Antibody variants against a Bradyrhizobium cold shock domain-containing protein

The starting design is an antibody Fv that sits over a short helix and neighbouring loops of its target, a cold shock domain-containing protein from Bradyrhizobium. All structures and binding effects here are computed, so experiments might show something different.

Target sequence: MSEPVPSFNNRAPNMYTGKIKMWDSDRGFGFIKRDDGGPDAFAHIKHLSAVFRPESGPTVAFDLVIDERNGRERADAIRLA

Starting design: VH: QVQLQESGPGLVKPSETLSLTCTVSGFSISRADWHWVRQAPGKGLEWLGVIDTAGQTGYNTPFTSRLTISVDTSKNQFSLKLSSVTAADTAVYYCARADERAFDHWGQGTLVTVSS VL: EIVLTQSPDFQSVTPKEKVTITCRASQSVDFMLHWYQQKPDQSPKLLIKHAKDLESGIPSRFSGSGSGTDFTLTINSLEAEDAATYYCQQLIILFTTFGQGTKLEIK

Folding the sequences together gives this model.
């Protein structure tokens, strides 16, 4: 796949890809190693697509957003690439 | 304001395909997970399946051979097709949006009766 | 499959009473447990998400508690309009499930 999936809003140019680097199934979170070389993105299961089981290794597509609770970046709308 | 509305035939003959469409307004269908749920008369809620932002689907086990969920982003709609229906498929069918894995918006529901 | 078992199936209640409905999961769902209200001939309405978080526009007499396998929906000082069927729902992994429902009626 050579092109990102179009978005319905102006955030479309910011779609990111990466691999799930670590997933803690008991606590429902993990980190994504970004393909663009940026800092690892925090991923919580509530922002994952419901169609796949999270585990380390798979390539995912996601948005980066600011987590309002702590001001840090987190992954949003996480889905298989 | 997000709104979902189911549409489709209310009467389907046995062995035919039940086909429903959910039209979404006030929100881009590309930005959430979308679910189908049904409720037989007098019974509880039964989850059918989901389609995600990438078009990937997941179907509840009893329906994997008969159910297809698809999306039409140009119309901001997603659809359900359930083949080989019987009277057991008579139910009110709901579409729903998932946000943070909770179903925060539901359509009004549409009754589909399977009868000769 | 994660089975959700609600208790009681049915309860006849008096206005102003405190009402408690339980939901037990067959395996841990952490905090990914949600509560819905369904009135006759209406769609389900989300009341509480993530075990404890009251959805916007829902009266504060509704509250949720629990995590893991044991969850509770509480209605403090029941109103007549709260007569409905209540469902719990989990979505922690692929394939969501619903509890069988708890019907509340006014005496």
């Amino acid at each position: 796949m050579s092109e990102p999936v179009p978005s319905f809003n102006n955030r479309a140019p910011n779609m990111y890809t990466g691999k799930i680097k670590m997933w803690d199934s008991d606590r429902g979170f993990g980190f994504i190693k970004r393909d663009d070389g940026g800092p690892d993105a925090f991923a919580h299961i509530k922002h994952l697509s419901a169609v796949f089981r999270p585990e380390s290794g798979p390539t995912v597509a996601f948005d980066l957003v600011i987590d309002e609770r702590n001001g840090r970046e987190r992954a949003d709308a996480i889905r298989l690439a | 304001q997000v709104q979902l509305q189911e549409s489709g035939p209310g009467l389907v003959k046995p062995s035919e395909t039940l086909s429903l469409t959910c039209t979404v307004s006030g929100f881009s269908i590309s930005r959430a997970d979308w679910h189908w749920v049904r409720q037989a008369p007098g019974k509880g809620l039964e989850w059918l399946g989901v389609i995600d932002t990438a078009g990937q689907t997941g179907y509840n086990t009893p329906f994997t051979s008969r159910l297809t969920i698809s999306v039409d982003t140009s119309k901001n709609q997603f659809s359900l097709k359930l083949s080989s229906v019987t009277a057991a498929d008579t139910a009110v069918y709901y579409c729903a949006r998932a946000d943070e894995r909770a179903f925060d918006h539901w359509g009004q529901g549409t009754l589909v009766t399977v009868s000769s | 499959e994660i089975v959700l078992t609600q208790s009681p199936d049915f309860q006849s209640v008096t206005p102003k009473e405190k009402v408690t409905i339980t939901c037990r999961a067959s395996q841990s769902v952490d905090f990914m447990l949600h509560w819905y209200q369904q009135k006759p001939d209406q769609s389900p309405k989300l009341l509480i998400k993530h075990a404890k978080d009251l959805e916007s526009g829902i009266p504060s007499r509704f509250s949720g508690s629990g995590s893991g396998t044991d969850f509770t929906l509480t209605i403090n000082s029941l109103e007549a309009e709260d007569a409905a069927t209540y469902y719990c729902q989990q979505l922690i992994i692929l394939f969501t499930t619903f509890g069988q429902g708890t019907k509340l009626e006014i005496k």

Numbering is sequential along each chain. Binder residues are marked VH or VL, and unmarked residues belong to the target.

VH Arg101, in CDR-H3, hydrogen-bonds to the backbone of Ile45, Leu48 and Ser49 and rests against Ile45, Lys46 and Ala50. In CDR-H2, VH Asp52 hydrogen-bonds to Ser49 and touches Val51, while VH Thr53 and VH Ala54 meet Arg79. VH Arg31 forms a salt bridge with Asp63, and VL side chains cover His44, Lys46, Ala50 and Val51. Each variant is made from, and compared with, the best design so far, called the parent.

Q: What would you expect from VH Asp52→Gln with VL Leu91→Tyr?

A: Expect much weaker binding. In the parent, these residues contact Ser49, Ala50 and Val51. Both replacements are larger and may crowd that loop, but the variant cannot be placed reliably on the target.

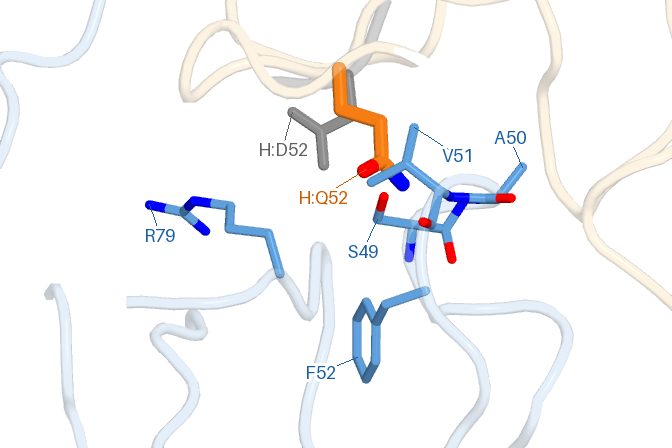
VH Asp52→Gln overlaid on the parent's pose near Ser49 and Val51, with the old side chain gray, the new one orange and target residues blue. Here and below, any dashes link polar atoms that lie close in one sampled model; the discussion ignores those that don't recur across predictions.

Q: VH Asp33→Tyr, VH Asp52→Trp and VL His50→Trp: good idea or bad idea for binding?

A: Bad idea; predicted binding drops. The two aspartates hydrogen-bond to the Ala50 backbone and to Ser49, roles that bulky rings may fill poorly. The new binding geometry is uncertain.

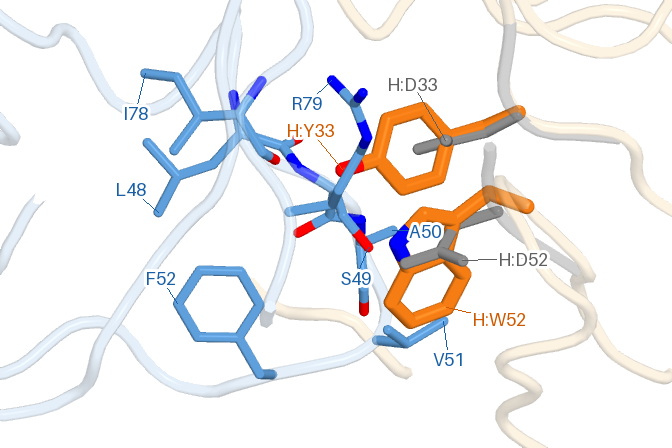
VH Asp52→Trp and VH Asp33→Tyr overlaid on the parent's pose near Ser49, Ala50 and Val51.

Q: Is binding preserved with VH Asp52→Met, VH Thr53→Tyr and VH Arg101→Ile?

A: No, it is predicted to fall. No dependable pose emerges, but methionine is a poor hydrogen-bond partner for Ser49, and isoleucine's side chain has nothing to donate to the target backbone.

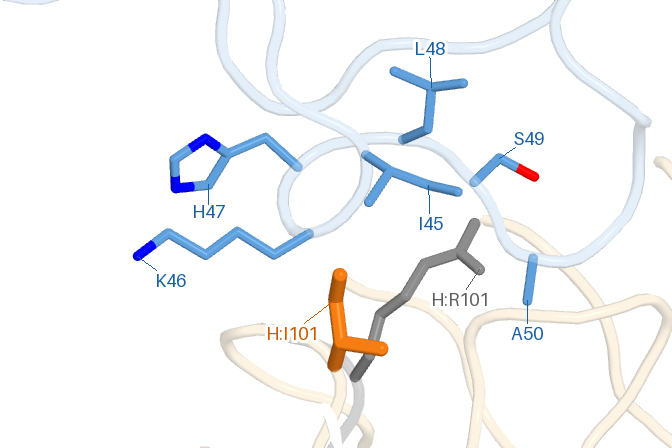
VH Arg101→Ile overlaid on the parent's pose near Ile45, Leu48 and Ser49.

Q: Does the variant with VH Glu100→Lys and VH Arg101→Leu bind more tightly than the parent?

A: No; modelled binding is far weaker. Leucine cannot make arginine's hydrogen bonds, and lysine brings positive charge to a position beside Lys46. Either could hurt, though the pose is too uncertain to tell.

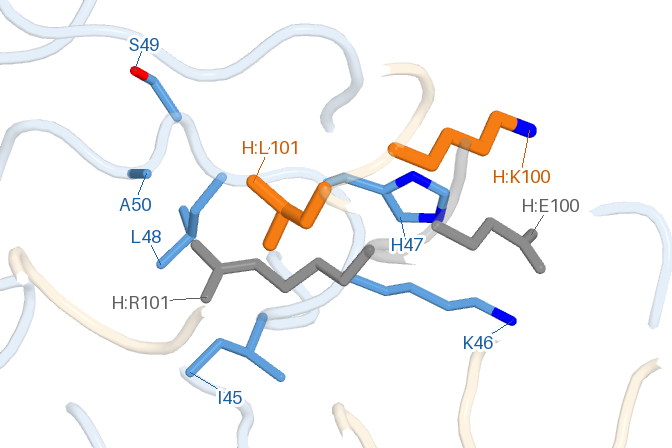
VH Arg101→Leu and VH Glu100→Lys beside Ile45, Lys46 and His47.

Q: What would you expect from VH Thr53→Arg with VH Gln56→Asn?

A: Expect stronger binding, and this variant becomes the parent. VH Arg53 lies against Ala77, giving up threonine's hydrogen bond to Arg79, and VH Asn56 settles onto Val51, which glutamine only grazes. The added packing may outweigh the lost hydrogen bonds, which include one from VH Asp33 to Ala50.

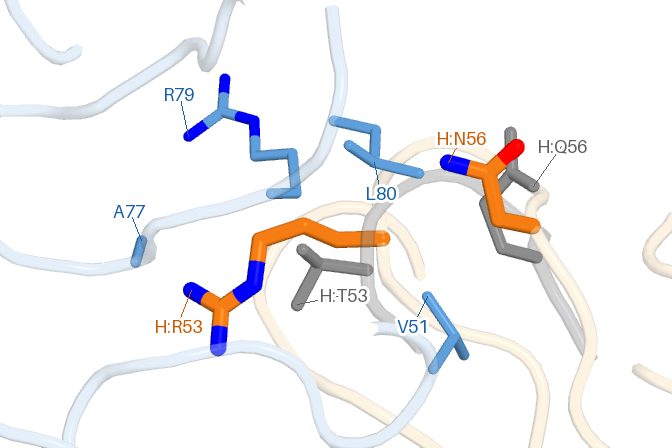
VH Gln56→Asn and VH Thr53→Arg near Val51, Ala77 and Arg79.

Q: VL Phe31→Lys, VL Lys52→Ser and VL Ile92→Leu: good idea or bad idea?

A: Good idea; predicted affinity rises, and all three carry forward. None of these positions touches the target consistently in the parent, and afterwards only VL Leu92 brushes Ile45. The contacts do not explain the gain.

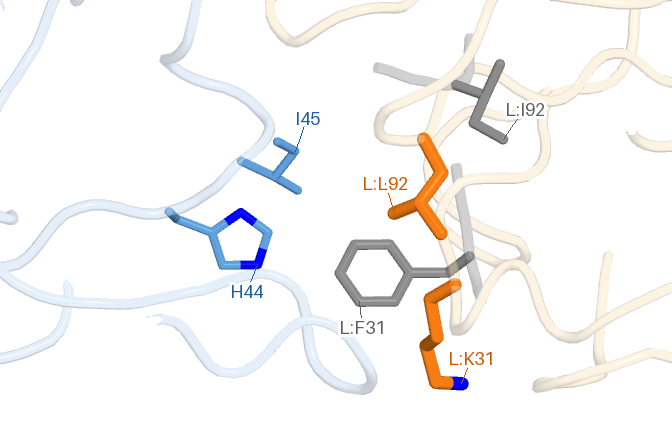
VL Ile92→Leu and VL Phe31→Lys near His44 and Ile45.

Q: Is binding preserved with VH Asp52→Thr and VH Arg101→Asp?

A: No, computed binding falls sharply, with no reliable pose. Arginine's hydrogen-bond donors suit backbone carbonyl oxygens, which a short, negative aspartate would probably repel. Threonine may also disturb the bond to Ser49.

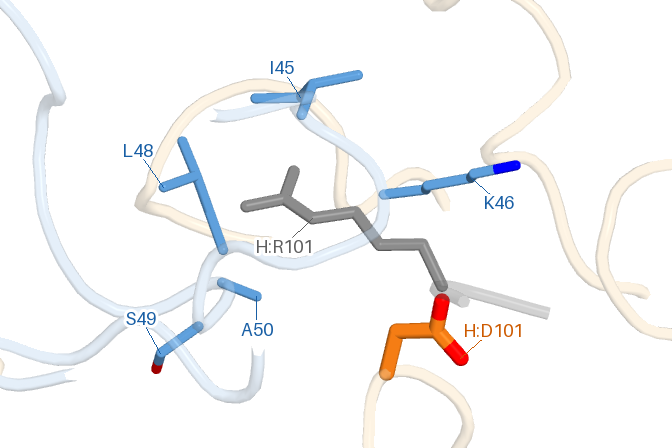
VH Arg101→Asp beside Ile45, Leu48 and Ser49.

Q: Do VH Ala54→Ser, VL Asp30→Leu and VL Ile93→Phe give tighter binding than the parent?

A: Yes, predicted binding is tighter, making this the new parent. VL Phe93 keeps the contact with target Arg53 and adds Ile45 and Pro54. VL Leu30 rests on Asp26, plausibly easing repulsion between two acids, while VH Ser54 still meets Arg79. Elsewhere, VH Arg53 reaches Arg79 and VL His50 reaches Lys46. No single mutation can take the credit.

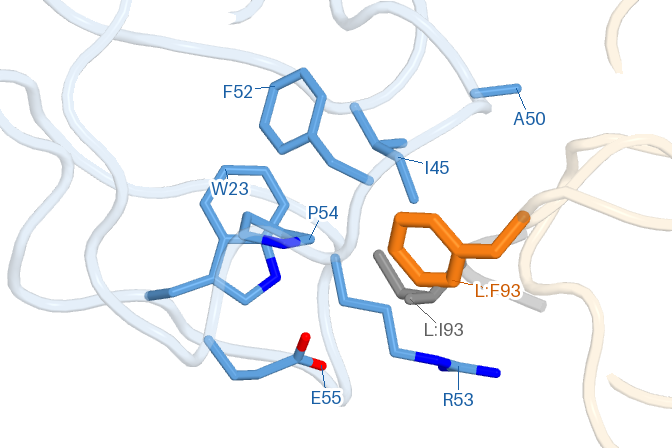
VL Ile93→Phe near target Ile45, Arg53 and Pro54.

Q: What would you expect from VH Glu100→Leu with VL Phe93→Trp?

A: Expect weaker binding. Leucine still lies against Lys46 and His47 but lacks the hydrogen bond that the parent's glutamate makes to His47. VH Arg101 also loses its bond to Ser49. Tryptophan adds contact with Leu48, apparently too little to compensate.

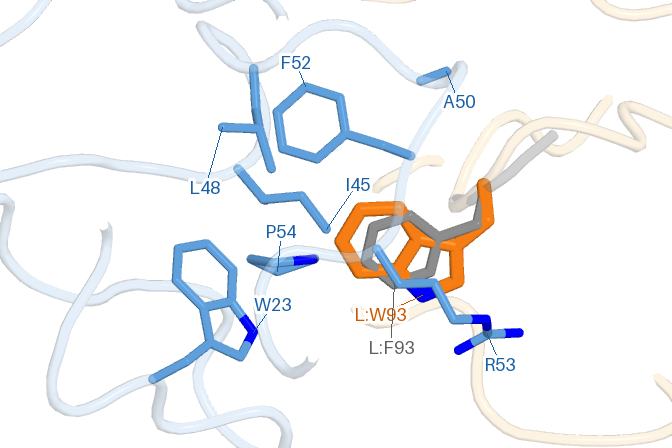
VL Phe93→Trp near target Ile45, Leu48, Arg53 and Pro54.

Q: VH Ser54→Ala, VL Phe93→Ile and VL Phe95→Pro: good idea or bad idea?

A: Good idea; computed affinity rises, and this becomes the parent. Two mutations restore starting residues: VH Ala54 still touches Arg79, and VL Ile93 keeps only target Arg53. VL Leu94 takes over packing against Ala50 from VL Leu91 but loses its backbone hydrogen bond there. VL Pro95, like the phenylalanine before it, has no lasting contact. It might favorably shape CDR-L3, but the contacts leave the gain unexplained.

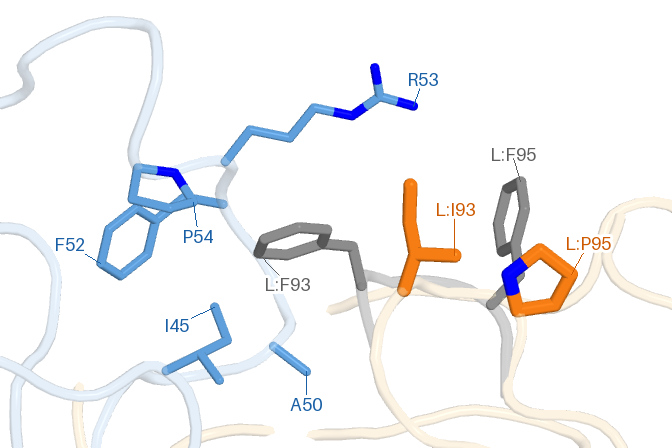
VL Phe93→Ile and VL Phe95→Pro with target Ile45, Ala50 and Arg53.

Q: Is binding preserved with VH Arg53→Tyr, VL Met32→Trp and VL Leu91→Trp?

A: No, it is greatly reduced in the prediction. In the parent, VH Arg53 meets Ala77 and Arg79, VL Met32 covers Ile45 and Lys46, and VL Leu91 skims Ala50. Three aromatics may not fit, though there is no trustworthy pose to confirm it.

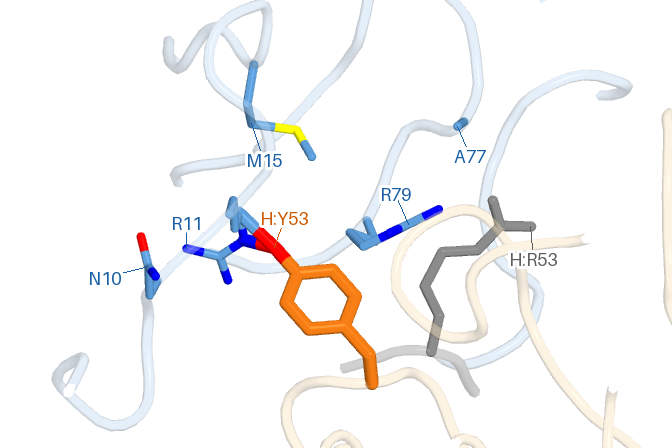
VH Arg53→Tyr near Arg11, Ala77 and Arg79.

Q: Do VH Arg53→Glu, VH Asn56→Ser and VL Leu94→Ala give tighter binding than the parent?

A: No; predicted binding is weaker. VH Glu53 gains a salt bridge to Arg79, VH Ser56 touches Val51, and VH Asp33 bonds to Ser49 and Ala50. However, VH Asp52 lets go of Ser49, VH Ala54 leaves Arg79, and VL Ala94 gives up most of leucine's contact with Ala50 and Val51. These losses seem to outweigh the new charge pair.

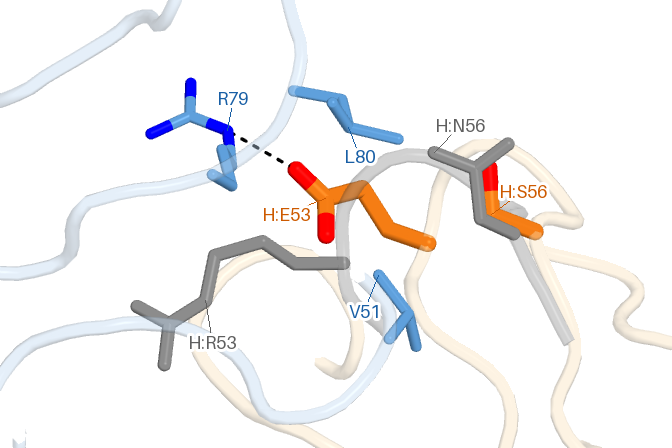
VH Arg53→Glu and VH Asn56→Ser near Val51, Arg79 and Leu80, with the parent overlaid on the variant's pose.

Q: What would you expect from VH Arg101→Ile, VL Leu30→Lys and VL Leu92→Met?

A: Expect far weaker binding. Both VL positions make only glancing contact in the parent, so losing arginine's hydrogen bonds is the likeliest cause. The variant's own placement is unresolved.

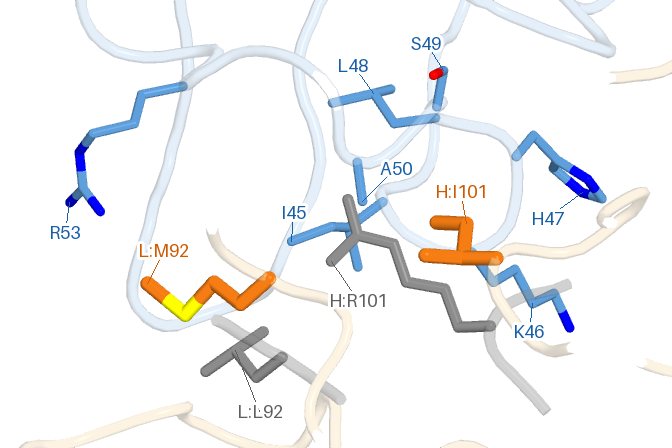
VH Arg101→Ile and VL Leu92→Met near Ile45, Leu48 and Ser49.

Q: VH Arg53→Val, VL Met32→Gln and VL Leu92→Met: good idea or bad idea?

A: Bad idea; modelled binding drops steeply. Valine keeps Arg79 but misses Ala77, glutamine keeps Ile45 but misses Lys46, and VL Leu94 comes off Val51. Closer contact between VL Met92 and Ile45 apparently cannot offset this thinner packing.

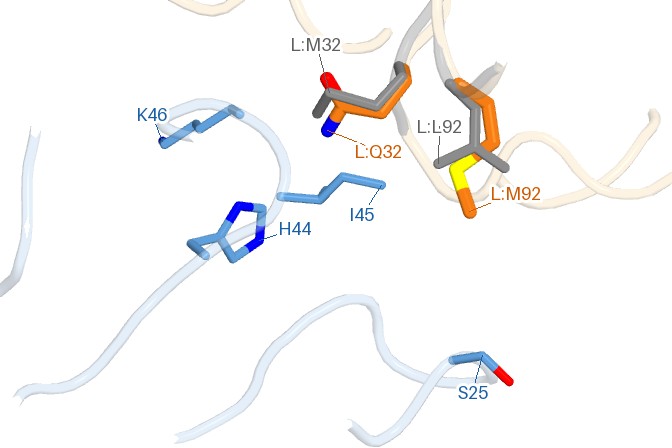
VL Met32→Gln and VL Leu92→Met near His44, Ile45 and Lys46.

Q: Is binding preserved with VH Asn56→Gln, VH Glu100→Gly and VH Arg101→Gly?

A: No, a large loss is predicted. VH Gln56 meets Val51, but the glycines remove the hydrogen bonds to His47 and the target backbone, leaving those two positions a faint touch on Lys46. They may also make CDR-H3 floppier.

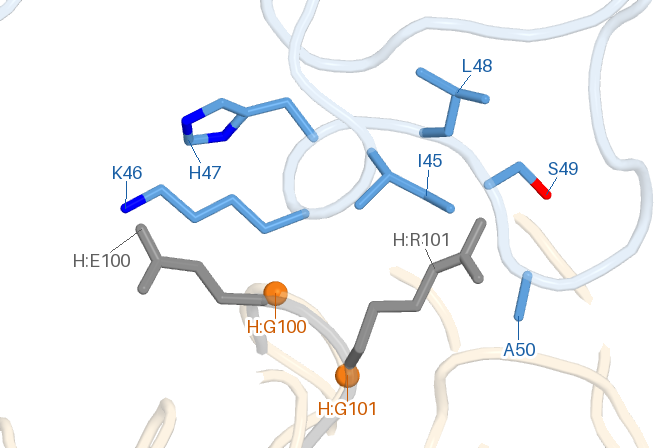
VH Arg101→Gly and VH Glu100→Gly beside Ile45 through Ala50.

Q: Do VH Asp52→Tyr, VH Arg53→Tyr and VL Leu30→Phe give tighter binding than the parent?

A: No; computed binding is much weaker. VH Tyr52 bonds to the Leu80 backbone, leaving Ser49 to VH Asp33, while VH Tyr53 hardly reaches Arg79. VL Phe30 rests on Asp26, but VH Ala54, VL Met32 and VL Leu94 each lose a contact, suggesting that the rings unsettle the wider fit.

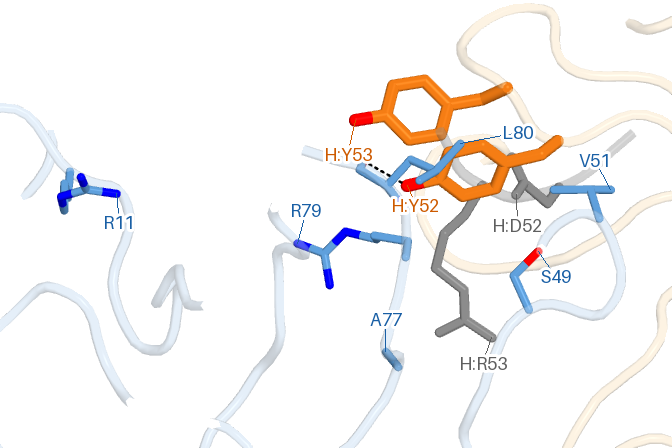
VH Asp52→Tyr and VH Arg53→Tyr near Ser49, Arg79 and Leu80.

Q: What would you expect from VH Asp52→His with VL Leu94→Met?

A: Expect much weaker binding. Histidine retains a hydrogen bond to Ser49, so that bond alone seems insufficient. Methionine loses Val51, neighbouring contacts with Lys46, Ala77 and Arg79 disappear, and VH Arg31 comes close to Arg79, where like charges may repel.

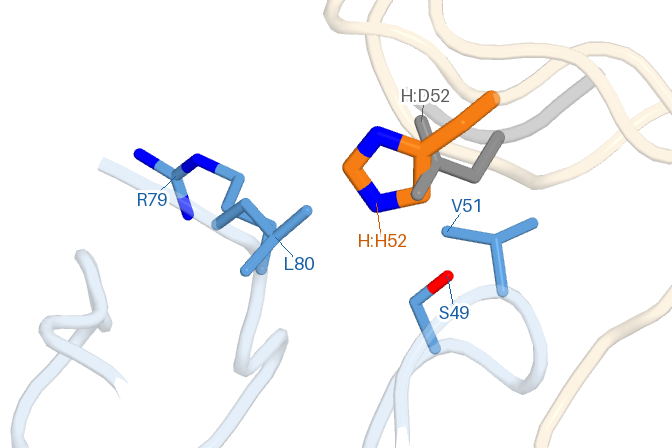
VH Asp52→His near Ser49, Val51 and Arg79.

Q: VH Arg53→Leu, VH Arg101→Tyr and VL Ile93→Leu: good idea or bad idea?

A: Bad idea; predicted binding falls a long way. Both leucines keep their predecessors' contacts, tyrosine bonds to the same backbone stretch plus Ala50 and target Arg53, and VH Glu100 gains a salt bridge to Lys46. These contacts do not account for the loss, although removing two positive charges may matter.

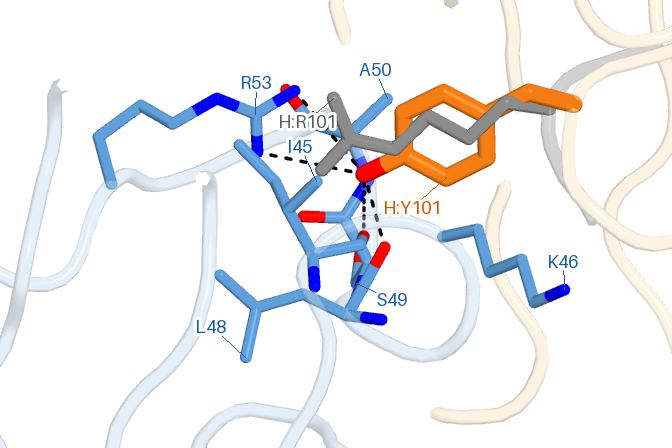
VH Arg101→Tyr near target Ile45, Leu48, Ala50 and Arg53.

The best design overall is the parent established by VH Ser54→Ala, VL Phe93→Ile and VL Phe95→Pro. It is predicted to bind far better than the start, with a confidently modelled interface. It carries VH Thr53→Arg and VH Gln56→Asn, together with VL Asp30→Leu, VL Phe31→Lys, VL Lys52→Ser, VL Ile92→Leu and VL Phe95→Pro.

Final design: VH: QVQLQESGPGLVKPSETLSLTCTVSGFSISRADWHWVRQAPGKGLEWLGVIDRAGNTGYNTPFTSRLTISVDTSKNQFSLKLSSVTAADTAVYYCARADERAFDHWGQGTLVTVSS VL: EIVLTQSPDFQSVTPKEKVTITCRASQSVLKMLHWYQQKPDQSPKLLIKHASDLESGIPSRFSGSGSGTDFTLTINSLEAEDAATYYCQQLLILPTTFGQGTKLEIK

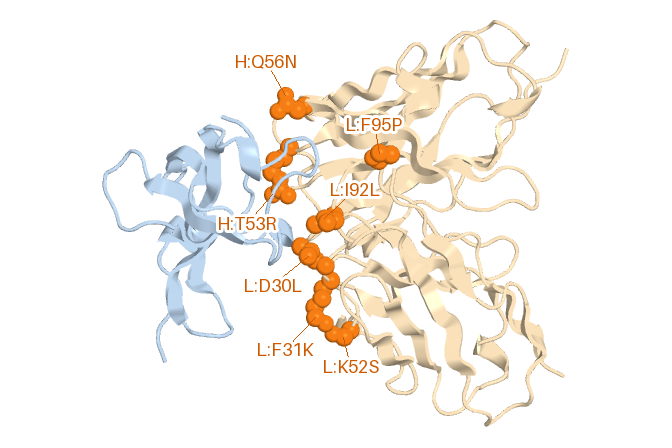
The final complex, with the target pale blue, the binder pale orange and side chains that differ from the start as orange spheres.

The predictions favor a binder that grips the target from Ile45 to Val51. They favor arginine at VH 101 for hydrogen bonds to the target backbone, compact aspartate at VH 52 for Ser49, and glutamate at VH 100 beside Lys46 and His47. Every variant replacing one of these fares worse, though always alongside other mutations.

Around that polar core, they favor nonpolar packing from VL Met32 on Ile45 and Lys46, VL Leu94 on Ala50 and Val51, and VL Ile93 on target Arg53. A long VH Arg53 spans Ala77 and Arg79, with a small VH Ala54 beside it. They argue against bulky rings at VH 52 and VH 53, stripping the polar side chains from CDR-H3, and trading established packing for an extra salt bridge.